# Mutating a nanobody against a CRISPR-associated protein

The target is a CRISPR-associated protein from Bacillota, possibly a single domain of it.

Target sequence: MERCFLNHTNHPSDRWGKEQMRAASSYGVVEDLPFPAVLPGWTTEQVDALAAAYAARILDREPAAVLCQGESCYVFSLVTRLKAAGIPVLAACSERRVREREDEAGNIIRESQFCFVQFRGY

Starting nanobody, numbered sequentially like the target: QVQLQESGGGLVQAGGSLRLSCAASGYTVSTNQMGWYRQAPGKEREFVAAIFPLGITIYADSVKGRFTISRDNAKNTVYLQMNSLKPEDTAVYYCAAIDDGGGLKIYWGQGTQVTVSS

Predicted complex (target, then binder):
Amino acid sequence: MERCFLNHTNHPSDRWGKEQMRAASSYGVVEDLPFPAVLPGWTTEQVDALAAAYAARILDREPAAVLCQGESCYVFSLVTRLKAAGIPVLAACSERRVREREDEAGNIIRESQFCFVQFRGY
Amino acid sequence: QVQLQESGGGLVQAGGSLRLSCAASGYTVSTNQMGWYRQAPGKEREFVAAIFPLGITIYADSVKGRFTISRDNAKNTVYLQMNSLKPEDTAVYYCAAIDDGGGLKIYWGQGTQVTVSS
Repeated sequence: MERCFLNHTNHPSDRWGKEQMRAASSYGVVEDLPFPAVLPGWTTEQVDALAAAYAARILDREPAAVLCQGESCYVFSLVTRLKAAGIPVLAACSERRVREREDEAGNIIRESQFCFVQFRGY
Repeated sequence: QVQLQESGGGLVQAGGSLRLSCAASGYTVSTNQMGWYRQAPGKEREFVAAIFPLGITIYADSVKGRFTISRDNAKNTVYLQMNSLKPEDTAVYYCAAIDDGGGLKIYWGQGTQVTVSS
């Protein structure tokens, strides 16, 4: 079976730039698994149970790597479980870049963008 | 825009059952996180149950084993099956659609009254 690069973030892969897509594709076919909203009112036990349920589903997919970023308590629990099972788990590293452009009126507009640099292992 | 329409509330005797429905429009149930909350008079709104895209569910401790959240993707509808109802389950029940696309945002339904008599 063809292995996948599993995107477990709230940043859908159809909106990634070429560099991020190229880096992810070196691991396998990119597949999205949207990151759950971890609500602030949930208990530690509820967050851990959610992470355990997602870990089981992710392990069944046997991905080549998992990109995981989001709410800290969930991420820690999930990454710990996936790494214990031998799955590479990554975070996307980006840098803030400022770009200048001219609008139709001739004004200089400064815009901030986060540009992908690399995936880094947990 | 996102609209949530609850139904199925009513008066029921302790030990009885009810099934709540939440029909969603402008929001796809199968690919999004949905939940049920409730608010009893004089209390804060509290979490009851949530369902996630993979069919994963979580519950408040007070309802575990008695309530089941489920969905019908073809009808774009979420359900709350409530069994073994107790007077303390009396509340207005709200369907919630969860959007985390730049900041956590919760869309609420209008609520449906559940009253459990002893």

All structures and outcomes here are model predictions, and none has been tested experimentally.

## Round 1: Q to V at position 33, F to L at position 52

Might this variant be expected to bind more poorly? Yes, far more poorly.

In the starting binder, Q33 in CDR1 hydrogen-bonds to the backbone of target A37, while F52 in CDR2 rests against target P36, W42 and L50. Valine cannot make that side-chain bond, and leucine offers less surface. No reliable pose emerges to show which change matters, and the start remains the working design.

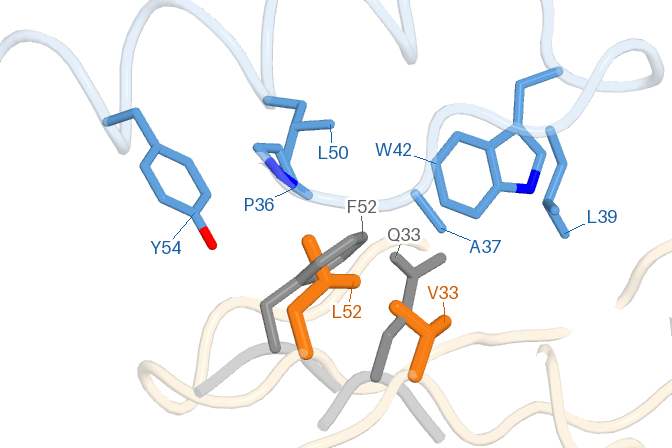
Q to V at 33 and F to L at 52 near target P36, A37 and W42, with old side chains gray, new ones orange and target residues blue. Throughout, dashed lines are the polar contacts of just the one model drawn; some don't hold up in repeat predictions, and the text doesn't count them.

## Round 2: Q to F at position 33, A to I at position 50

Would these larger side chains change predicted binding? Yes, it becomes much weaker.

Binder F33 lies against target P36 and A37, and I50 in CDR2 presses on target W42, which alanine only grazed. The hydrogen bond to A37 is gone, however, and extra hydrophobic contact may be a poor substitute. Both mutations are dropped.

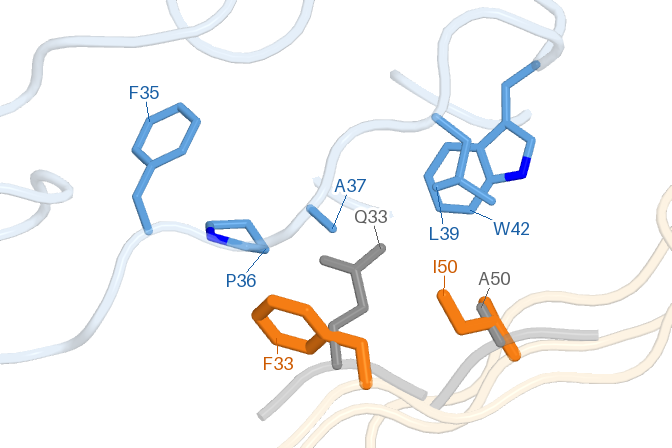
Q to F at 33 and A to I at 50, with target P36, A37 and W42.

## Round 3: L to I at position 54, I to V at position 58

Do these CDR2 mutations help the binder stick in the model? No, predicted binding worsens.

Binder I54 keeps leucine's contacts with target L33 and R57, including a backbone hydrogen bond to R57, and adds Y54. Binder V58 trades target W42 for L50. The contacts offer no clear cause, and neither mutation is kept.

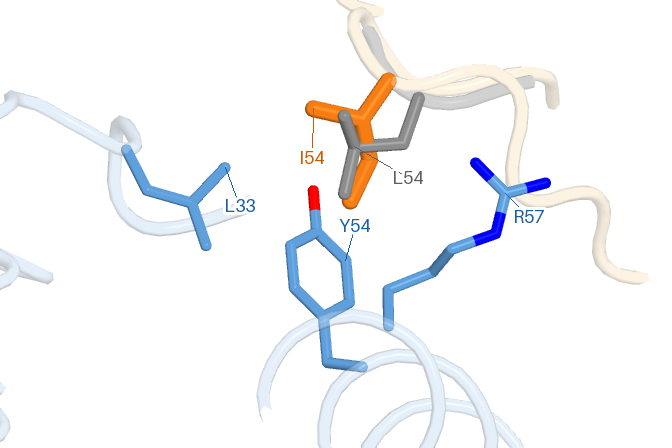
L to I at 54, with target L33, Y54 and R57.

## Round 4: Q to F at position 33, F to I at position 52

Should we expect poorer binding from this pair? Yes, much poorer.

The binder again gives up the glutamine that bonds to target A37, along with the ring beside target W42. The model cannot place it with confidence, so the new contacts are unknown and the working design stands.

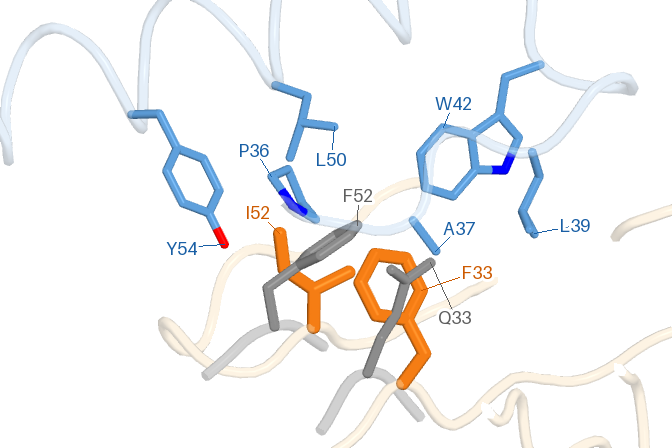
Q to F at 33 and F to I at 52, with target P36, A37 and W42.

## Round 5: F to Y at position 52, L to I at position 54, I to T at position 98

Would this trio bind any differently? Yes, far more weakly, the model predicts.

Tyrosine adds a hydroxyl to a binder ring that faced hydrophobic target residues, isoleucine moves a branch nearer the backbone, and threonine puts polarity in CDR3 where I98 brushed target A37 and L39. Without a dependable pose, none can be singled out. All are discarded.

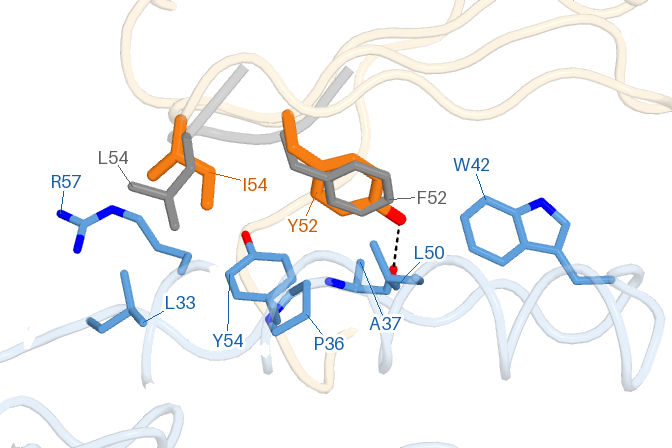
F to Y at 52 and L to I at 54, with target L33, W42, L50 and R57.

## Round 6: G to D at position 55, G to D at position 101

Do two aspartates make the binder stick better? Yes, predicted binding improves.

Neither glycine had a steady target contact. Binder D55 still has none, while D101 in CDR3 just reaches target R15. Attraction to that positive charge or less flexible loops might help, but such sparse contacts settle little. Both mutations enter the working design.

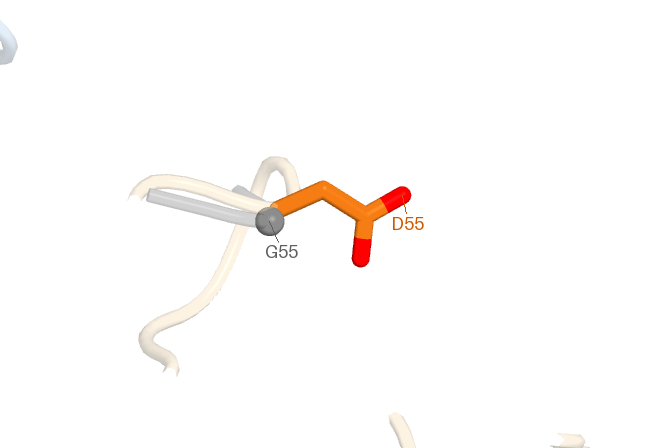
G to D at 55, with no target residue close enough to draw.

## Round 7: D to R at position 101, K to T at position 105

Might these CDR3 charge changes be expected to weaken binding? No, it should be similar.

Binder R101 loses the faint contact with target R15, and position 105 has no lasting contact before or after. That suggests the R15 contact contributes little at this stage. The working design is unchanged.

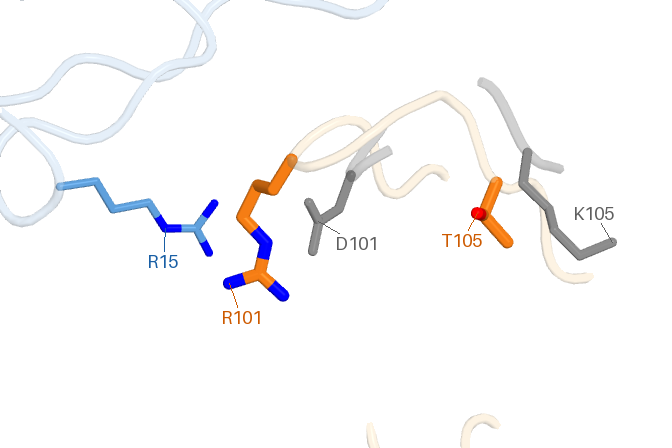
D to R at 101 and K to T at 105, with target R15.

## Round 8: Q to V at position 33, F to A at position 52

Would these smaller side chains alter predicted binding? Yes, it weakens.

Binder V33 touches target P36, A37 and W42 but lacks the hydrogen bond. Phenylalanine at 52 reached target P36, W42, L50 and Y54, whereas alanine keeps only Y54. A new backbone bond from binder P53 to target Y54 apparently cannot compensate, and the pair is set aside.

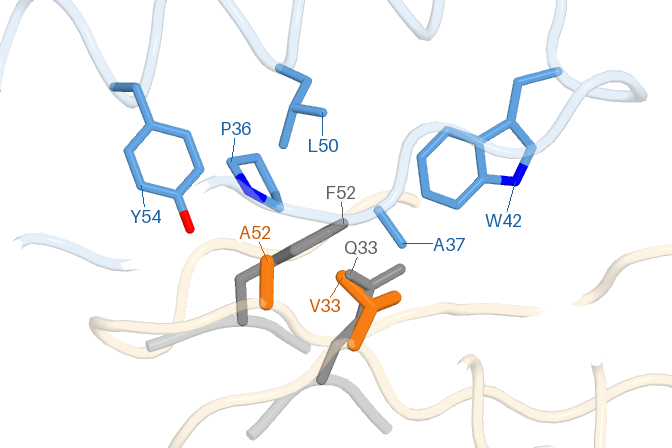
Q to V at 33 and F to A at 52, with target P36, A37, W42 and Y54.

## Round 9: P to L at position 53, I to F at position 56

Does this bulkier CDR2 improve the modelled grip? No, predicted binding is far worse.

Binder L53, like proline, only skims the target. Binder I56 lay against target A53, Y54 and R57, but F56 sits by A49, L50 and A53. Binder L54 also loses target L33 and its bond to R57, so the bulk may unseat the loop despite gains elsewhere. Neither mutation stays.

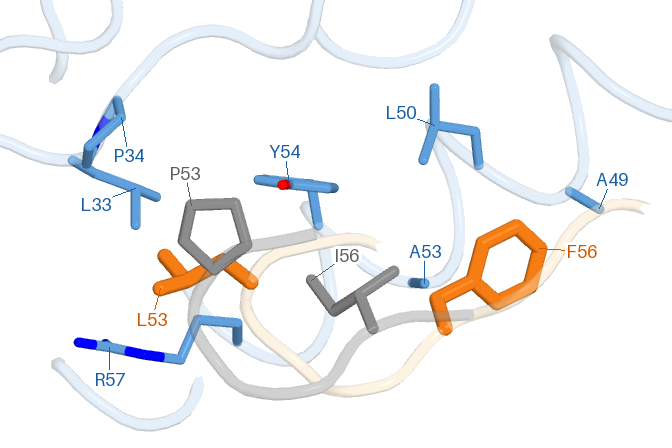
P to L at 53 and I to F at 56, with target L33, L50, A53, Y54 and R57.

## Round 10: Q to I at position 33, I to Y at position 56

Is this variant expected to bind more poorly? Yes, by a wide margin.

It removes the binder's side-chain bond to target A37 and puts a ring where isoleucine met the target helix around Y54. Either could hurt, but no trustworthy pose is available to tell. The working design holds.

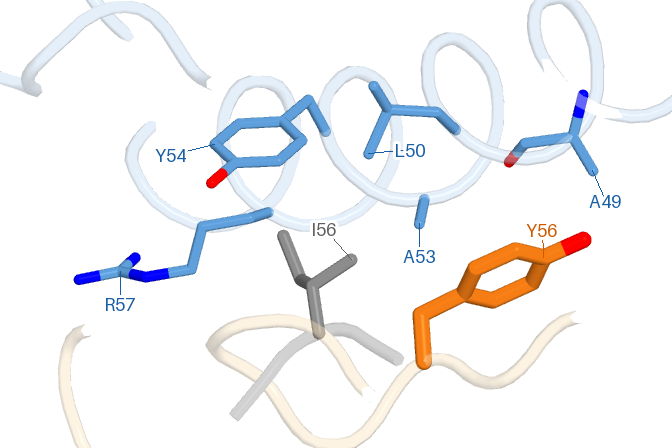
I to Y at 56, with target A53, Y54 and R57.

## Round 11: T to I at position 31, F to V at position 52, P to A at position 53

Would these three leave the binder binding differently? Yes, more strongly, by prediction.

Position 31 makes no steady contact either way, and binder V52 retains only target Y54. But binder A53 nestles against target P34 and Y54 and forms a backbone hydrogen bond to Y54, which proline merely brushed. Binder N32 gains target P34, and I58 and Y59 gain target Q46.

Smaller residues may let CDR2 settle closer, though the credit cannot be divided. All three join the working design.

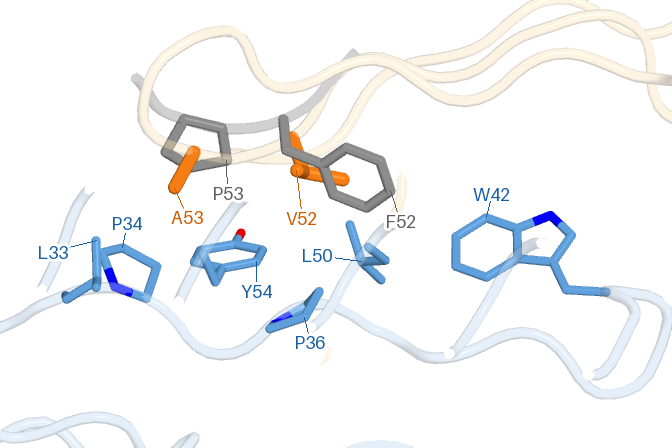
F to V at 52 and P to A at 53, with target P34, P36, W42 and Y54.

## Round 12: N to V at position 32, Q to W at position 33

Does a more hydrophobic CDR1 stick better? No, the prediction is far worse.

Binder N32 rested on target P34, and Q33 bonded to the backbone of target A37. Replacing both amides leaves the model without a credible pose, perhaps through crowding or the loss of that bond. The pair is rejected.

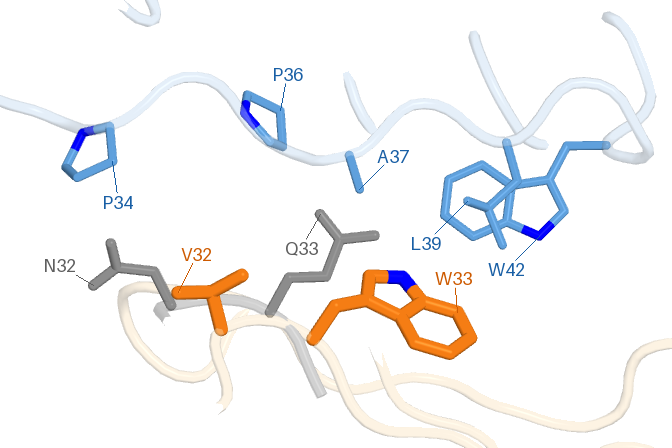
N to V at 32 and Q to W at 33, with target P34, P36 and A37.

## Round 13: A to I at position 53, D to H at position 100

Might we expect poorer binding here? Yes, it should be poorer.

Binder H100 keeps aspartate's contact with target A37 and adds a hydrogen bond to the backbone of target F35. Binder I53 still bonds to target Y54 but stops packing against it, and binder N32 loses target P34. Isoleucine may be too large for this spot. Both mutations are dropped.

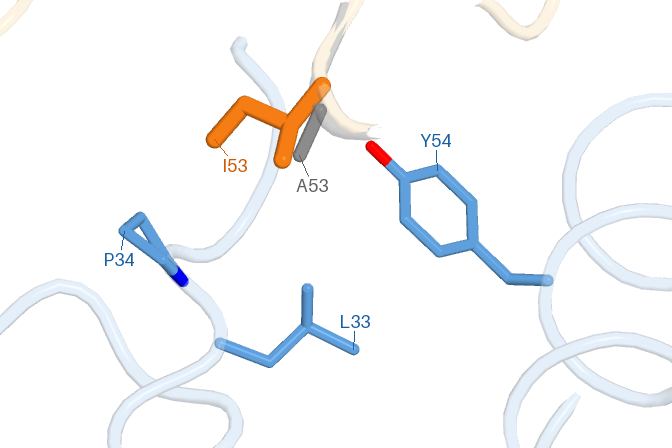
A to I at 53, with target L33, P34 and Y54.

## Round 14: L to Q at position 54, D to Q at position 100

Would two glutamines shift predicted binding? Yes, sharply downward.

Binder Q54 loses leucine's hold on target L33 and R57, and binder A53 loses target P34. Binder Q100 bonds to the backbone of target F35, and D55 forms a salt bridge with target R57, but these polar gains seem unable to replace the lost packing. The working design stays.

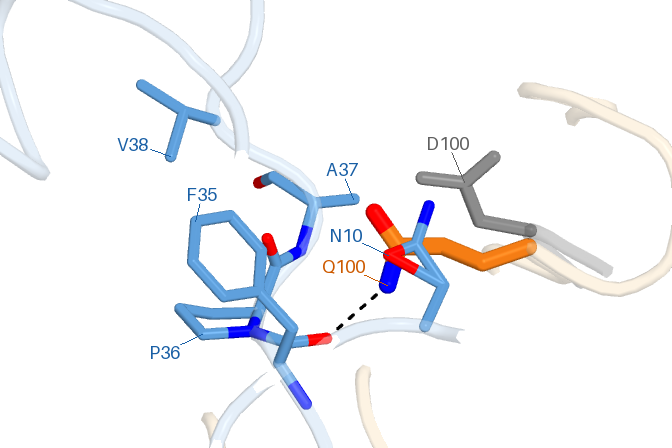
D to Q at 100, with target N10, F35 and A37.

## Round 15: L to F at position 54, D to L at position 101

Does this hydrophobic pair help the binder stick? No, computed binding worsens.

Binder F54 keeps leucine's contacts and adds target Y54. In the working design, D101 now forms a salt bridge with target R15, which L101 exchanges for contact with target P12. Binder A53 and D100 also lose target P34 and A37, respectively. These losses may outweigh the gains, and neither mutation is kept.

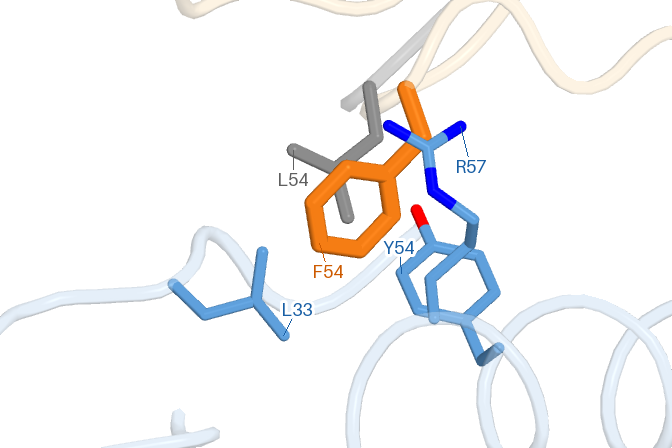
L to F at 54, with target L33, Y54 and R57.

## Round 16: L to P at position 54, D to F at position 101

Should this variant be expected to bind more poorly? Yes, far more poorly.

Binder P54 still touches target R57 but loses the backbone bond and target L33. Binder F101 gives up the salt bridge to lie against target N10, P12, D32 and P34. The whole pose shifts, suggesting that the binder cannot accommodate the pair in place. Both are discarded.

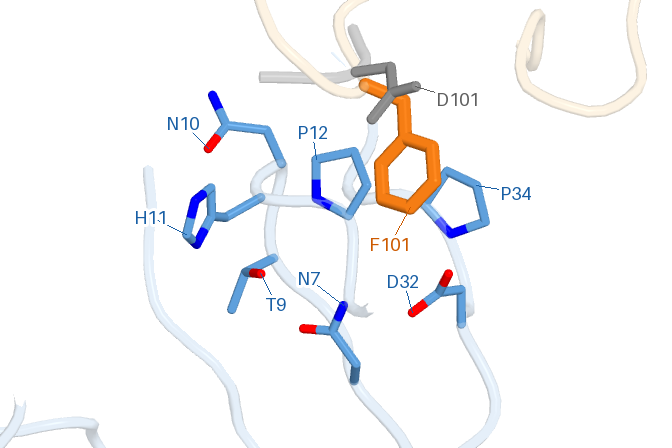
D to F at 101, with the old binder laid onto the new pose, near target N10, P12, D32 and P34.

## Round 17: I to V at position 58, Y to P at position 59

Would these CDR2 neighbors change predicted binding? Yes, it strengthens.

Binder V58 keeps target W42 and Q46 while releasing L50, and P59 preserves tyrosine's backbone bond to Q46. Framework residue F47 gains target L39. Proline may stiffen the backbone helpfully, but the contacts explain little, and V58 also appeared in round 3's less favorable variant. Both mutations are carried forward.

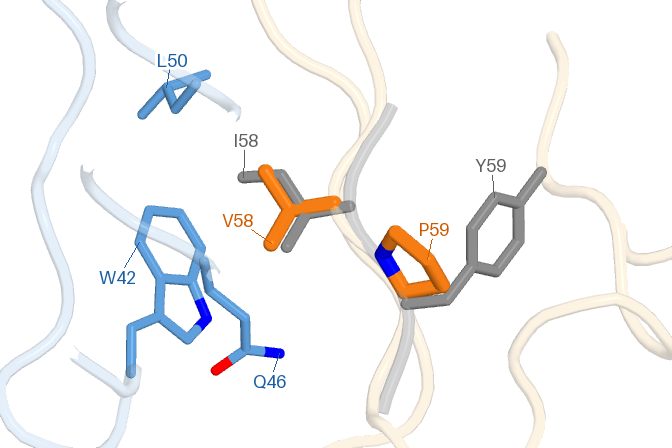
I to V at 58 and Y to P at 59, with target W42, Q46 and L50.

## The resulting design

Round 17 gives the best design overall, combining the mutations from rounds 6, 11 and 17. It has a confidently modelled interface and is predicted to bind far better than the start.

Final sequence: QVQLQESGGGLVQAGGSLRLSCAASGYTVSINQMGWYRQAPGKEREFVAAIVALDITVPADSVKGRFTISRDNAKNTVYLQMNSLKPEDTAVYYCAAIDDDGGLKIYWGQGTQVTVSS

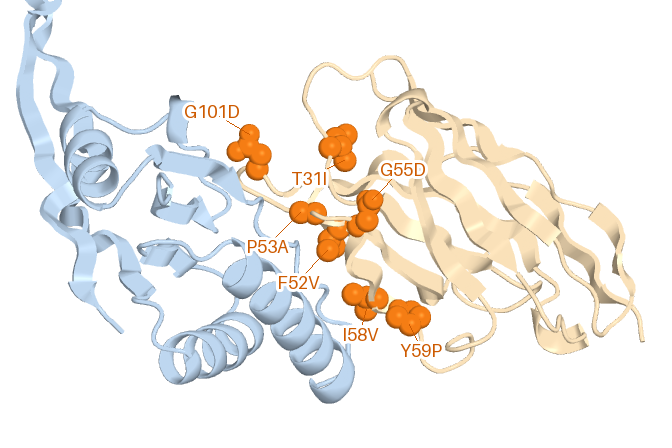
The final complex, with the target pale blue, the binder pale orange and side chains that differ from the start as orange spheres.

## What this target wants from a binder

The predictions favor a close-fitting CDR2: compact V52 and A53 against target P34, P36 and Y54, leucine at 54 against target L33 and R57, and isoleucine at 56 on the helix. Binder V58 and P59 meet target Q46, while F47, A50, V58 and L104 cover the hydrophobic patch at target L39 and W42.

They also favor glutamine at binder position 33, bonded to the backbone of target A37, with N32 beside target P34. Binder D100 rests on target A37 and D101 pairs with target R15, although the evidence that this charge matters is mixed.

The predictions argue against hydrophobic replacements for Q33, bulky residues at 53, rings at 56 and replacing L54. Extra contacts or hydrogen bonds alone do not guarantee a better prediction. Since every round changes several residues, these preferences are inferences from combinations.